# Changing an antibody Fv against a DUF4209 protein

The target is a DUF4209 domain-containing protein from Gammaproteobacteria, possibly one domain of it: MAVYGRILPALSQLKNDHSITLPILESLCESSELVPKGREKLTSYALWLGFDSDFGNAIHLLCPQFENMIRVELKRAGSQTRPILKGGTIEHEMALSNLMGLPECKEVFGEDLVFEIKSIFTDDLGSNLRNDVAHGLLDDNSSSCIESVYAWWMILKTIIHHRR

The starting Fv, with VH and VL each numbered sequentially: VH: QVQLQQSGAELARPGASVKLSCKATGYTFKNFIIQWVKQRPGQGMEWIGAIQPKKGYTRYTQKFKGKATLTADKSSSTAFMQLRSLASEDSAVYYCARYVFILFFAFIDYWGQGTTLTVSS VL: QAVVTQESALTTSPGETVTLTCRSSTGAVDFFLDVNWVQEKPDHLFTGLIGGISVRIPGVPARFSGSLIGDKAALTITGAQTEDEAIYFCALRVFSPWVFGGGTKLTVL

In silico complex, binder last:
Amino acid sequence: MAVYGRILPALSQLKNDHSITLPILESLCESSELVPKGREKLTSYALWLGFDSDFGNAIHLLCPQFENMIRVELKRAGSQTRPILKGGTIEHEMALSNLMGLPECKEVFGEDLVFEIKSIFTDDLGSNLRNDVAHGLLDDNSSSCIESVYAWWMILKTIIHHRR
Amino acid sequence: QVQLQQSGAELARPGASVKLSCKATGYTFKNFIIQWVKQRPGQGMEWIGAIQPKKGYTRYTQKFKGKATLTADKSSSTAFMQLRSLASEDSAVYYCARYVFILFFAFIDYWGQGTTLTVSS
Amino acid sequence: QAVVTQESALTTSPGETVTLTCRSSTGAVDFFLDVNWVQEKPDHLFTGLIGGISVRIPGVPARFSGSLIGDKAALTITGAQTEDEAIYFCALRVFSPWVFGGGTKLTVL
Repeated sequence: MAVYGRILPALSQLKNDHSITLPILESLCESSELVPKGREKLTSYALWLGFDSDFGNAIHLLCPQFENMIRVELKRAGSQTRPILKGGTIEHEMALSNLMGLPECKEVFGEDLVFEIKSIFTDDLGSNLRNDVAHGLLDDNSSSCIESVYAWWMILKTIIHHRR
Repeated sequence: QVQLQQSGAELARPGASVKLSCKATGYTFKNFIIQWVKQRPGQGMEWIGAIQPKKGYTRYTQKFKGKATLTADKSSSTAFMQLRSLASEDSAVYYCARYVFILFFAFIDYWGQGTTLTVSS
Repeated sequence: QAVVTQESALTTSPGETVTLTCRSSTGAVDFFLDVNWVQEKPDHLFTGLIGGISVRIPGVPARFSGSLIGDKAALTITGAQTEDEAIYFCALRVFSPWVFGGGTKLTVL
């Protein structure tokens, strides 16, 4: 189903009013305290796809990058993001929902952002969307759904507004 | 039809606690964030906090940490706010309101009718 | 701490166009803020009008429109009606919490 008839014109207006281009997004990601070194081009291109109304491809690229951003920031703050517990496999089991459960999250990201991430991403929207992306369950119509738009916008707002 | 029905007026003594309720009808309760707002004459409207009923996630403005506790009962589609250690400054009208994410933005679309709390010595 | 400022009162007449504004102390109101407009009628009747700066909540009359004007959010009522006499709040947020303005009392004479 189509997105609300005002979302696409609003994106075009935002893009034009702020001169948002791929090089600008690259510069934003390079200067961001949240985007790790070596991830700037992946992240900026994924953000660009959303401005080009390709939300499905945008979110397929952004979800793993966003989880990595959260993981790196928690690790920098001394959080144990790798459960070195029984079984020995650590780095590959910390999905976004698990990362948001770590006790340091509110101190690192602030209570407002953590509440919004948990409410949107780690509930049915976030868990189902990530799983659907990972398993190739989204078609063209479902990839452009409202959930994908929310996820893309939320990640963009986080990159823009997060400061250490 | 979406409706948020709040509990009736409360009269309390200083130091007491009260639990206000907000019963939701006309939509799937667990899927929407419920927020609470305090309104006093001359003080404007203050955001207290919010609860995501599905998982019970809560957020409070710093002023209300320790003062307010938000809970939700999915089986009765009811959100609750407990206020403790009541004082005269807690006398106000308290609203619950729903907000939902549509497109890029959150919308505050439906409000309860308010519950008047009077704290008198 | 952010402060949201609105006109305290405005007066208009039936059929006139009136614009209410909403300013943030922390900077310009832009596309990245969630902007909501809420109407309060007598007996504490609150109704959501506008979200996402310009998107009408379903059931809201077309005479209500939201926009950005300069560095402020704006609510415009084109062809005001007597039933539009109410208090209008704007609310702003990036993430939780919402910050409310003091409200504008609109009188329609």

All structures and binding outcomes here come from computation, and none has been measured.

## VH p.Phe101Tyr, p.Phe105Leu; VL p.Phe31Ile, p.Phe95Leu

VH Phe101 lies against target Glu116, Ile120 and Tyr150, while VH Phe105 has no lasting contact. VL Phe31 meets target Ala10, Leu14 and Trp153, and VL Phe95 spans Asp112, Leu113, Glu116, Met154 and Lys157 of the target. What happens when one ring gains a hydroxyl and the others become aliphatic?

Prediction: A large loss, with no reliable placement of the Fv. Reduced aromatic packing may contribute, but no single change can be blamed. The start remains the working design.

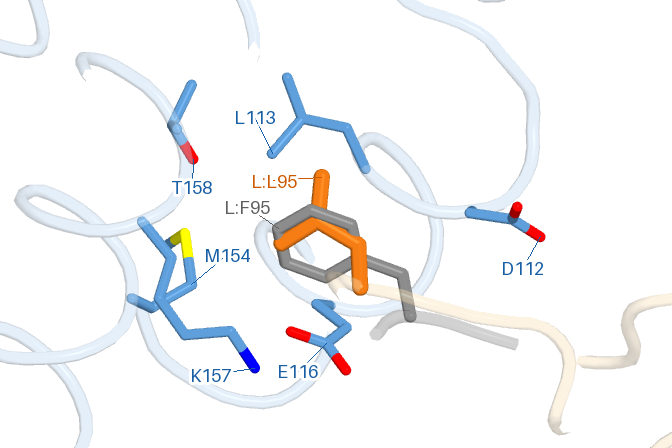
VL p.Phe95Leu near target Asp112, Glu116 and Lys157, with the old side chain gray, the new one orange and target residues blue. Dashes in these pictures mark polar contacts in a single prediction; only those that persist from model to model count as bonds in the text.

## VH p.Tyr57Glu, p.Leu103Tyr

VH Tyr57, in CDR-H2, rests on target Phe115 and Lys118. VH Leu103, in CDR-H3, touches target Ile7 and hydrogen-bonds through its backbone to Tyr150. How do an acid and a ring fare here?

Prediction: Affinity increases, and this candidate becomes the working design. VH Glu57 keeps both neighbors and forms a salt bridge with target Lys118. VH Tyr103 covers target Tyr4, Ile7, Ile146 and Val149. Charge pairing, wider nonpolar coverage or both may be responsible.

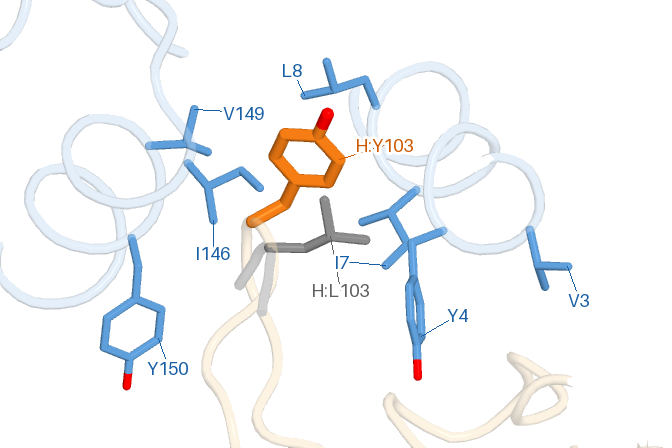
VH p.Leu103Tyr among target Tyr4, Ile7, Ile146 and Val149.

## VH p.Phe104Ile; VL p.Arg56Tyr

VH Phe104 sits among target Ile7, Leu11, Phe55, Val149, Trp152 and Trp153. VL Arg56, in CDR-L2, lies near the similarly charged target Arg6. What follows from shrinking the first and neutralizing the second?

Prediction: The modelled interface improves, and both changes are kept. VH Ile104 packs less widely, on target Trp152 and Trp153, but retains its backbone hydrogen bond to Trp153. VL Tyr56 lies against target Arg6 and hydrogen-bonds to it. Relief of repulsion is a plausible cause, though the changes are not tested separately.

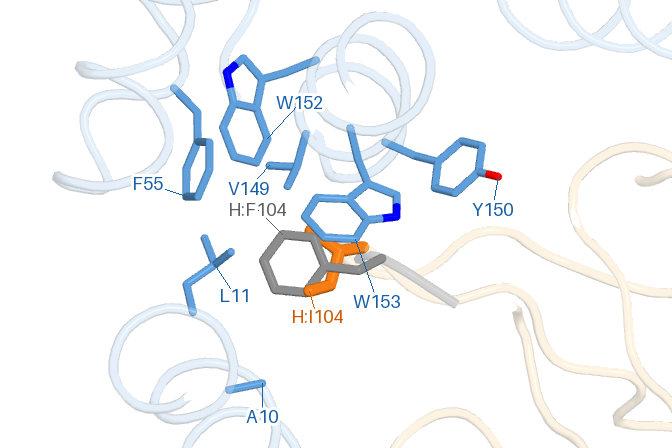
VH p.Phe104Ile beside target Leu11, Trp152 and Trp153.

## VH p.Lys30Arg, p.Asn31Ala, p.Ala50Leu, p.Glu57Asp

VH Lys30 has no consistent partner, and VH Asn31 grazes target Asp124. VH Ala50 and VH Glu57 both touch target Phe115, and the glutamate also pairs with Lys118. Do these mostly conservative changes matter?

Prediction: Affinity decreases sharply, so none is retained. VH Arg30 and VH Ala31 only brush target Asn128. VH Leu50 still meets target Phe115, but VH Asp57 holds no partner, and VH Gln52 leaves target Ser119. The shorter acid may fall short, or the leucine may crowd the site.

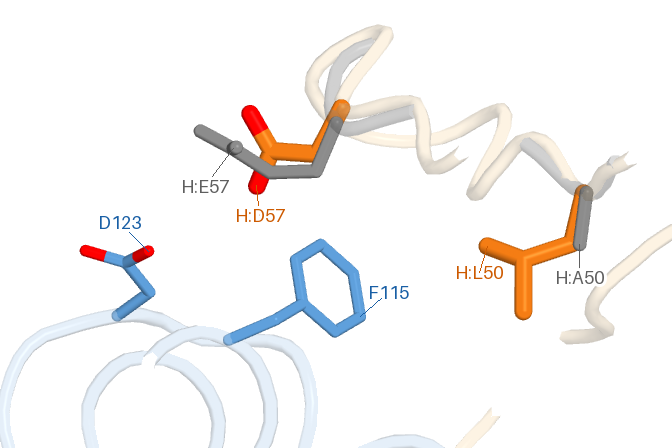
VH p.Glu57Asp and p.Ala50Leu near target Phe115 and Asp123, with the old binder laid onto the new pose.

## VH p.Phe105Leu; VL p.Phe31Tyr

VH Phe105 now contacts target Ile7 and Ala10, and VL Phe31, in CDR-L1, contacts target Leu14. What do a smaller side chain and an added hydroxyl do along this helix?

Prediction: The pair is harmful, and the working design stands. The Fv shifts: VL Tyr31 hydrogen-bonds to target Arg6, Asp17 and His18, and VH Leu105 moves to target Ala2, Arg6 and Tyr150. Meanwhile VH Phe101 loses target Tyr150 and VH Tyr103 loses target Ile7. The new bonds apparently do not repay the disturbed packing.

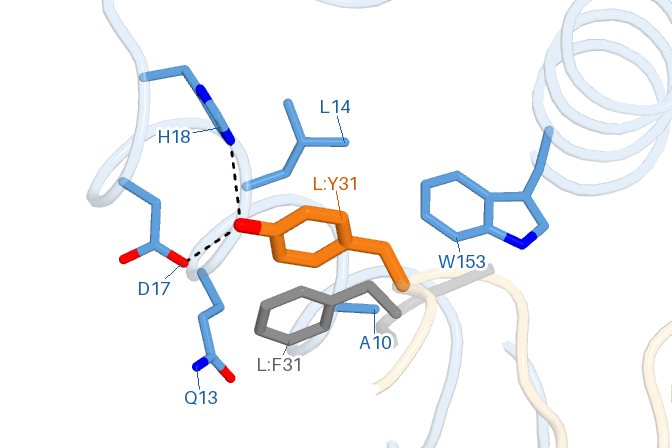
VL p.Phe31Tyr near target Leu14, Asp17 and His18.

## VH p.Lys55Glu, p.Glu57Pro, p.Arg59Asn, p.Ile102Phe

VH Lys55 forms a salt bridge with target Asp123, VH Glu57 with target Lys118, and VH Arg59 with target Glu111 and Asp112. VH Ile102 touches target Ile146. What comes of giving up those pairings while adding a ring?

Prediction: A gain, and all four changes enter the working design. VH Phe102 spreads over target Met1, Tyr4, Ile7 and Ile146. VH Pro57 keeps target Phe115 and Lys118 as neighbors, and VH Asn59 hydrogen-bonds to target Asp112. VH Glu55 meets target Thr122 and bonds to the Asp123 backbone despite their like charges. Packing and hydrogen bonds seem able to replace these salt bridges, which are often worth little when exposed to water.

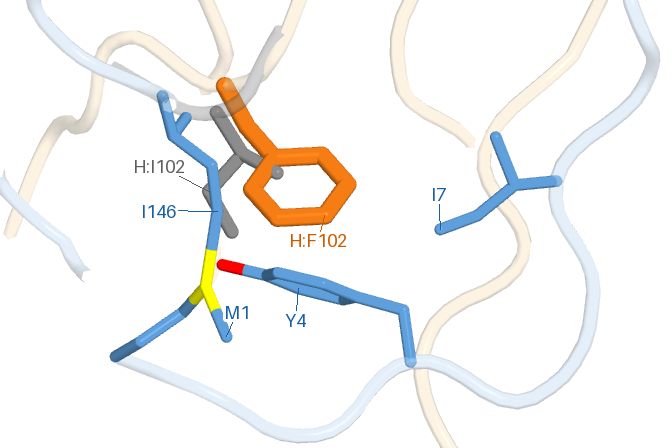
VH p.Ile102Phe against target Met1, Tyr4, Ile7 and Ile146.

## VH p.Tyr103Leu; VL p.Phe31Tyr, p.Asp34His, p.Tyr56Leu

VH Tyr103 now packs against target Leu11, Phe55 and Val149, and VL Phe31 against target Ala10, Leu14 and Trp153. VL Asp34 bonds to target Tyr150 and Lys157, and VL Tyr56 to target Gly5 and Arg6. Can these sites take different chemistry?

Prediction: The modelled interface deteriorates badly, leaving no dependable pose, and the candidate is dropped. Removing two tyrosine rings and an acid together probably costs too much, but their shares are unknown.

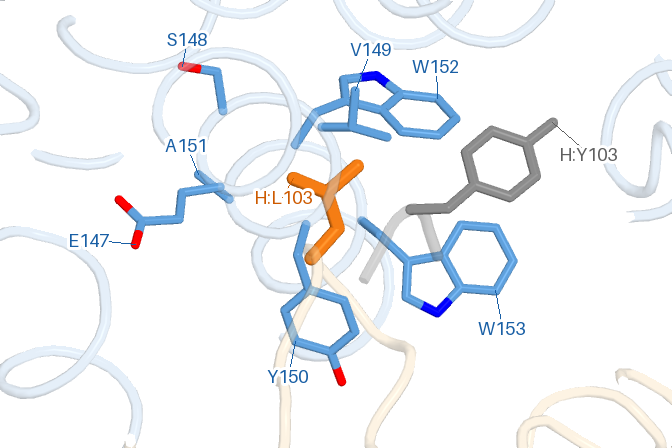
VH p.Tyr103Leu near target Val149, Tyr150 and Trp153, overlaid on the working design's pose.

## VH p.Lys30His, p.Lys54Tyr, p.Pro57Trp; VL p.Ser54Met

VH Lys30 skims target Asp124, with which VH Lys54 forms a salt bridge. VH Pro57 sits on target Phe115 and Lys118, and VL Ser54 on target Leu8. How does extra bulk fare at these sites?

Prediction: A large loss, and the working design is unchanged. VH Tyr54 offers target Asp124 a hydrogen bond in place of the salt bridge. VH Trp57 leaves target Phe115 for Thr122 and Asp123, where VH Glu55 loses its hold. VH His30 and VL Met54 make little contact. The large rings may displace CDR-H2.

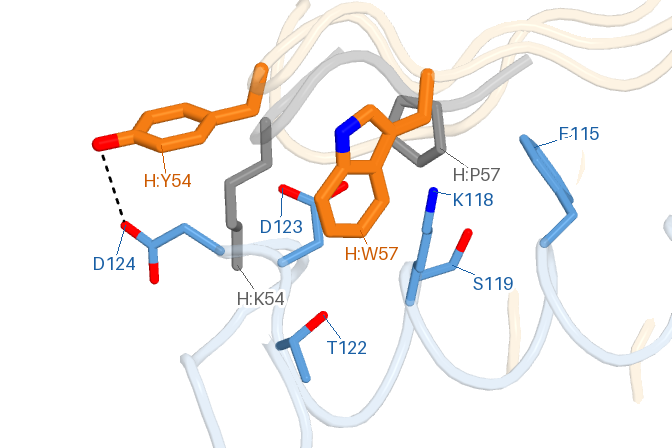
VH p.Pro57Trp and p.Lys54Tyr near target Phe115, Lys118, Asp123 and Asp124.

## VH p.Thr58Trp; VL p.Asp34Met

VH Thr58 only grazes target Phe115. VL Asp34 has a hydrogen bond to target Tyr150 and a salt bridge to Lys157. Would hydrophobic side chains suit these places?

Prediction: Affinity decreases steeply, no trustworthy pose emerges, and neither change is kept. Methionine cannot reproduce the aspartate's charge pairing, although the bulky tryptophan could also be responsible.

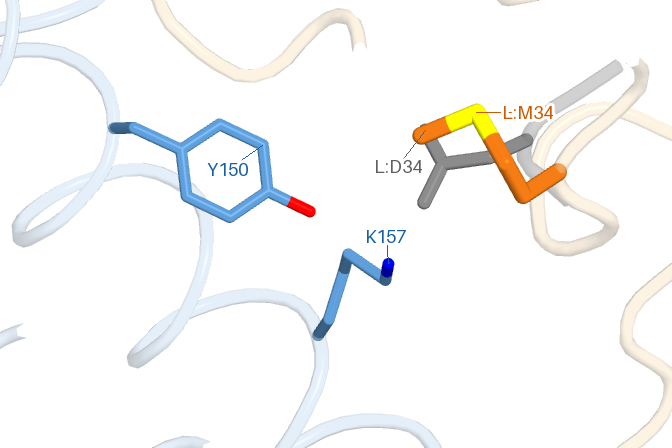
VL p.Asp34Met beside target Tyr150 and Lys157, overlaid on the working design's pose.

## VH p.Gln52Tyr; VL p.Ser96Arg

VH Gln52 touches target Ser119. VL Ser96, in CDR-L3, lies against target Phe115 and makes a backbone hydrogen bond with Glu116. What do larger residues do along this acidic helix?

Prediction: They are very harmful and are discarded. VH Tyr52 extends to target Asp123, while VH Lys54 loses target Thr122 and Asp124. VL Arg96 trades the serine's contacts for a backbone bond with target Asp112 and forms no salt bridge. Space here may be too tight.

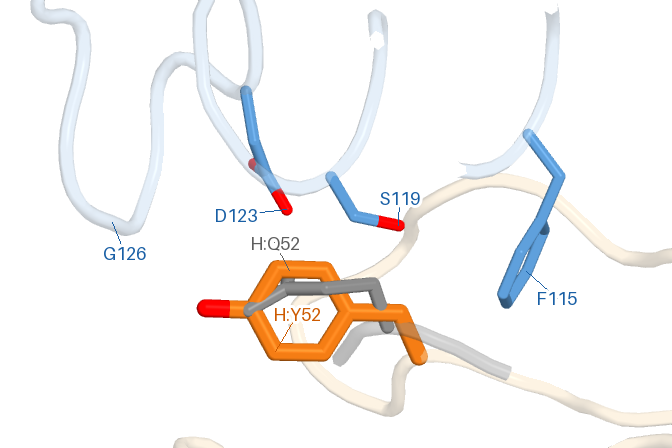
VH p.Gln52Tyr near target Ser119 and Asp123.

## VH p.Phe32Tyr, p.Pro57Gln, p.Thr58Leu, p.Tyr99Arg

VH Phe32 brushes target Met1, and VH Thr58 and VH Tyr99 brush target Phe115. VH Pro57 rests on target Phe115 and Lys118. What does reworking these mostly light contacts bring?

Prediction: A loss, so the working design stays. VH Arg99 gains a salt bridge with target Glu116 and VH Tyr32 meets target Asn131, while VH Gln57 and VH Leu58 keep the earlier neighbors. However, CDR-H2 lets go of target Ser119 and Thr122, which may outweigh the additions.

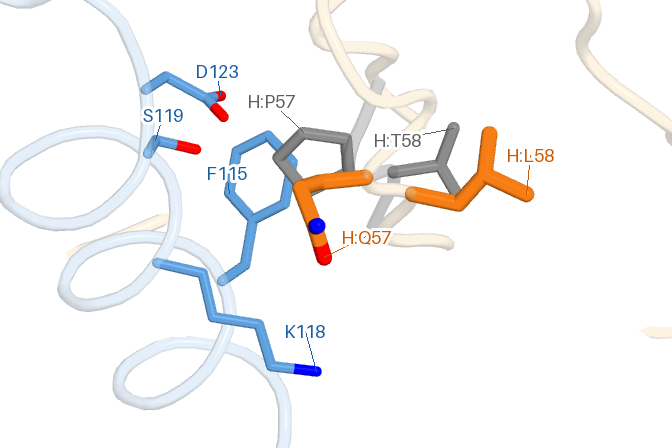
VH p.Pro57Gln and p.Thr58Leu near target Phe115 and Lys118.

## VH p.Phe101Ile, p.Phe102Trp

VH Phe101 covers target Glu116, Ile120 and Tyr150, and VH Phe102 covers target Met1, Tyr4, Ile7 and Ile146. Are other hydrophobic shapes equivalent?

Prediction: The modelled interface deteriorates, and both phenylalanines stay. VH Ile101 no longer reaches target Glu116, and VH Trp102, though larger, keeps only target Tyr4 and Ile7. Shape seems to matter beyond hydrophobicity alone.

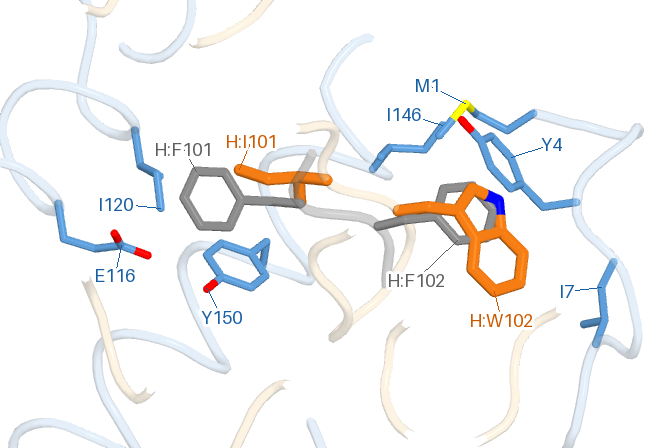
VH p.Phe102Trp and p.Phe101Ile among target Tyr4, Ile7, Ile120 and Tyr150.

## VL p.Phe32Tyr, p.Pro97Arg

VL Phe32 lies on target Trp153, Leu156 and Ile160, and VL Pro97 touches target Asp112. What if the ring gains a hydroxyl and a positive charge faces the acid?

Prediction: A large loss, without a credible pose, and the candidate is set aside. The hydroxyl may be ill suited to this nonpolar patch, or removing proline may reshape CDR-L3.

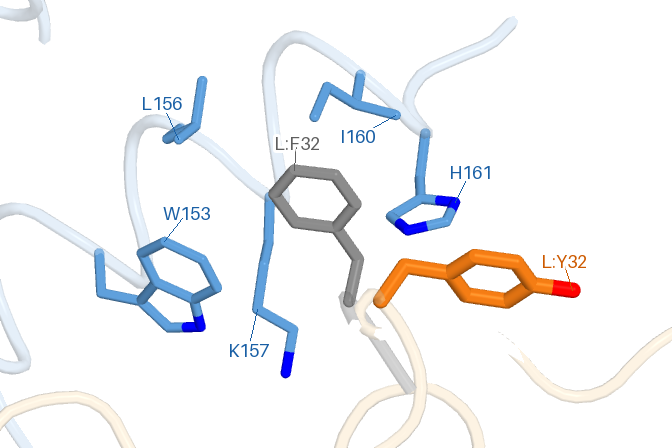
VL p.Phe32Tyr near target Trp153, Leu156 and Ile160, overlaid on the working design's pose.

## VH p.Phe101Tyr; VL p.Phe32His, p.Asp34Ser, p.Ile57Val

VH Phe101 packs by target Ile120 and Tyr150, and VL Phe32 by target Trp153 and Ile160. VL Asp34 pairs with target Lys157, and VL Ile57 touches target Tyr4. How do more polar rings and shorter side chains fare?

Prediction: Affinity decreases greatly and the Fv finds no reliable position, so nothing carries forward. Polar groups on nonpolar surfaces and the missing salt bridge are both plausible causes.

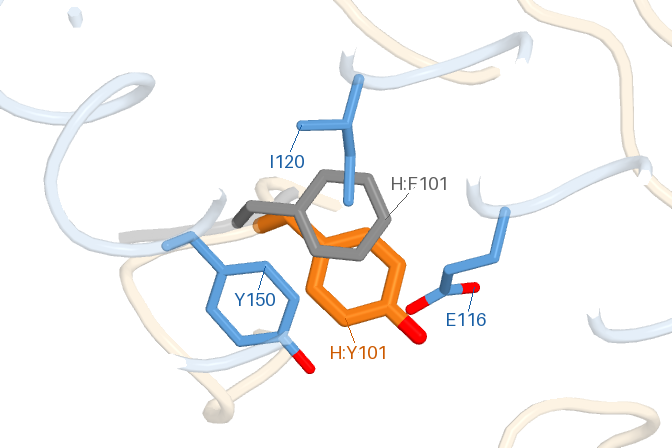
VH p.Phe101Tyr near target Glu116, Ile120 and Tyr150, overlaid on the working design's pose.

## VH p.Ile104Tyr; VL p.Ser96Gln

VH Ile104 contacts target Leu11 and Trp153, while VL Ser96 meets target Phe115 and Glu116. What happens when both grow?

Prediction: The combination is strongly harmful and is not adopted. VH Tyr104 touches much the same broad pocket as the original phenylalanine. VL Gln96 reaches target Asp112 but loses the backbone bond with Glu116, and CDR-H2 slips off target Thr122. The arginine tried at VL 96 also lost that bond, suggesting that the position favors a small residue.

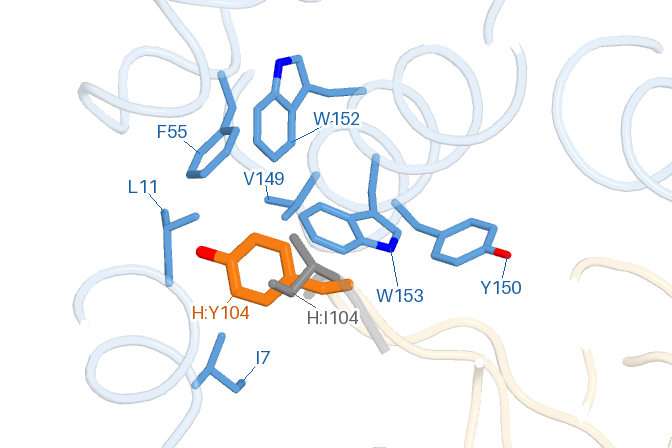
VH p.Ile104Tyr among target Leu11, Phe55, Val149 and Trp153.

## VL p.Phe31Ala, p.Arg93Ile

VL Phe31 covers target Ala10, Leu14 and Trp153. VL Arg93 forms a salt bridge with target Glu116 and a hydrogen bond with Tyr150, but lies near the positive Lys157. What follows from removing the ring and the charge?

Prediction: A large loss, and the working design holds. VL Ala31 touches only target Leu14 and His18, VL Ile93 has no stable partner, and VL Asp34 loses its salt bridge with target Lys157. The arginine may support a polar network worth more than any repulsion it brings.

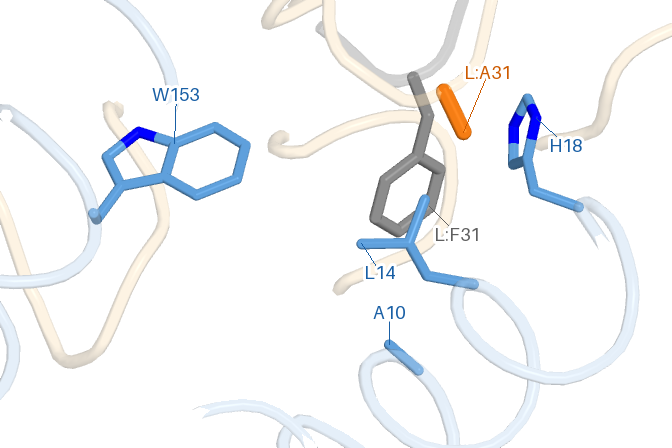
VL p.Phe31Ala near target Ala10, Leu14 and Trp153.

## VH p.Thr58Pro; VL p.Phe95Tyr

VH Thr58 makes slight contact with target Phe115. VL Phe95 nestles among target Asp112, Leu113, Glu116, Met154, Lys157 and Thr158. Is there room for a proline and a hydroxyl?

Prediction: The modelled interface deteriorates severely, no dependable pose remains, and both changes are dropped. The hydroxyl may not fit between the target's helices, or proline may distort the VH backbone.

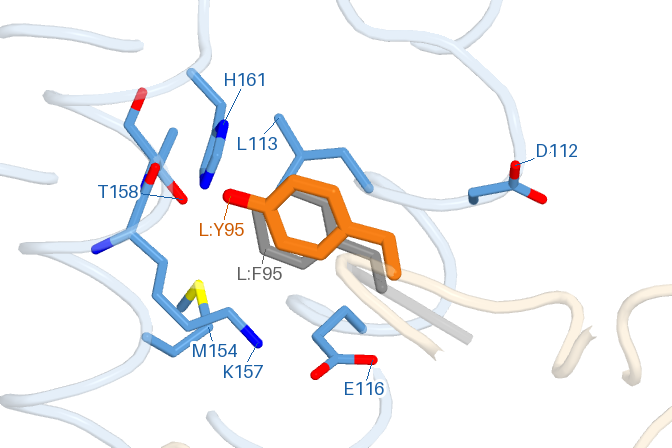
VL p.Phe95Tyr among target Leu113, Met154 and Thr158, overlaid on the working design's pose.

## The resulting design and what the target favors

The best design overall carries VH p.Lys55Glu, p.Tyr57Pro, p.Arg59Asn, p.Ile102Phe, p.Leu103Tyr and p.Phe104Ile, with VL p.Arg56Tyr. It shows a large predicted gain over the start, and its interface is modelled with confidence.

Its sequence is: VH: QVQLQQSGAELARPGASVKLSCKATGYTFKNFIIQWVKQRPGQGMEWIGAIQPKEGPTNYTQKFKGKATLTADKSSSTAFMQLRSLASEDSAVYYCARYVFFYIFAFIDYWGQGTTLTVSS VL: QAVVTQESALTTSPGETVTLTCRSSTGAVDFFLDVNWVQEKPDHLFTGLIGGISVYIPGVPARFSGSLIGDKAALTITGAQTEDEAIYFCALRVFSPWVFGGGTKLTVL

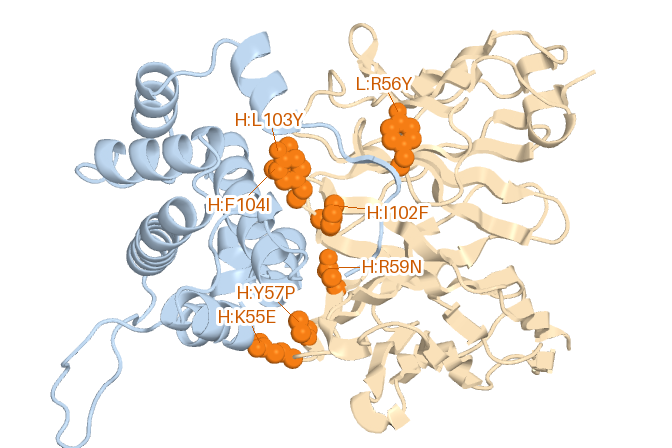
The whole final complex, with the target pale blue, the binder pale orange and side chains that differ from the start as orange spheres.

Because changes came in groups, preferences at single positions are inferences. The predictions favor a hydrophobic CDR-H3, with VH Phe101, Phe102, Tyr103 and Ile104 covering the target surface around Tyr4, Ile7, Leu11, Ile120, Val149 and Trp153. They also favor phenylalanine at VL 31 and 32, around target Trp153, and at VL 95, between target Leu113 and Met154.

Among polar contacts, they favor VL Asp34 facing target Lys157, VL Arg93 facing target Glu116, VH Lys54 facing target Asp124 and neutral VL Tyr56 beside target Arg6. Around target Phe115, compact residues fare best: VH Ala50, VH Pro57 and VL Ser96.

The predictions argue against adding hydroxyls to the phenylalanines at VH 101 and VL 31, 32 and 95, removing the charges at VL 34 and 93, or crowding CDR-H2 and CDR-L3. A new salt bridge or a larger side chain is not expected to help when it displaces contacts already in place.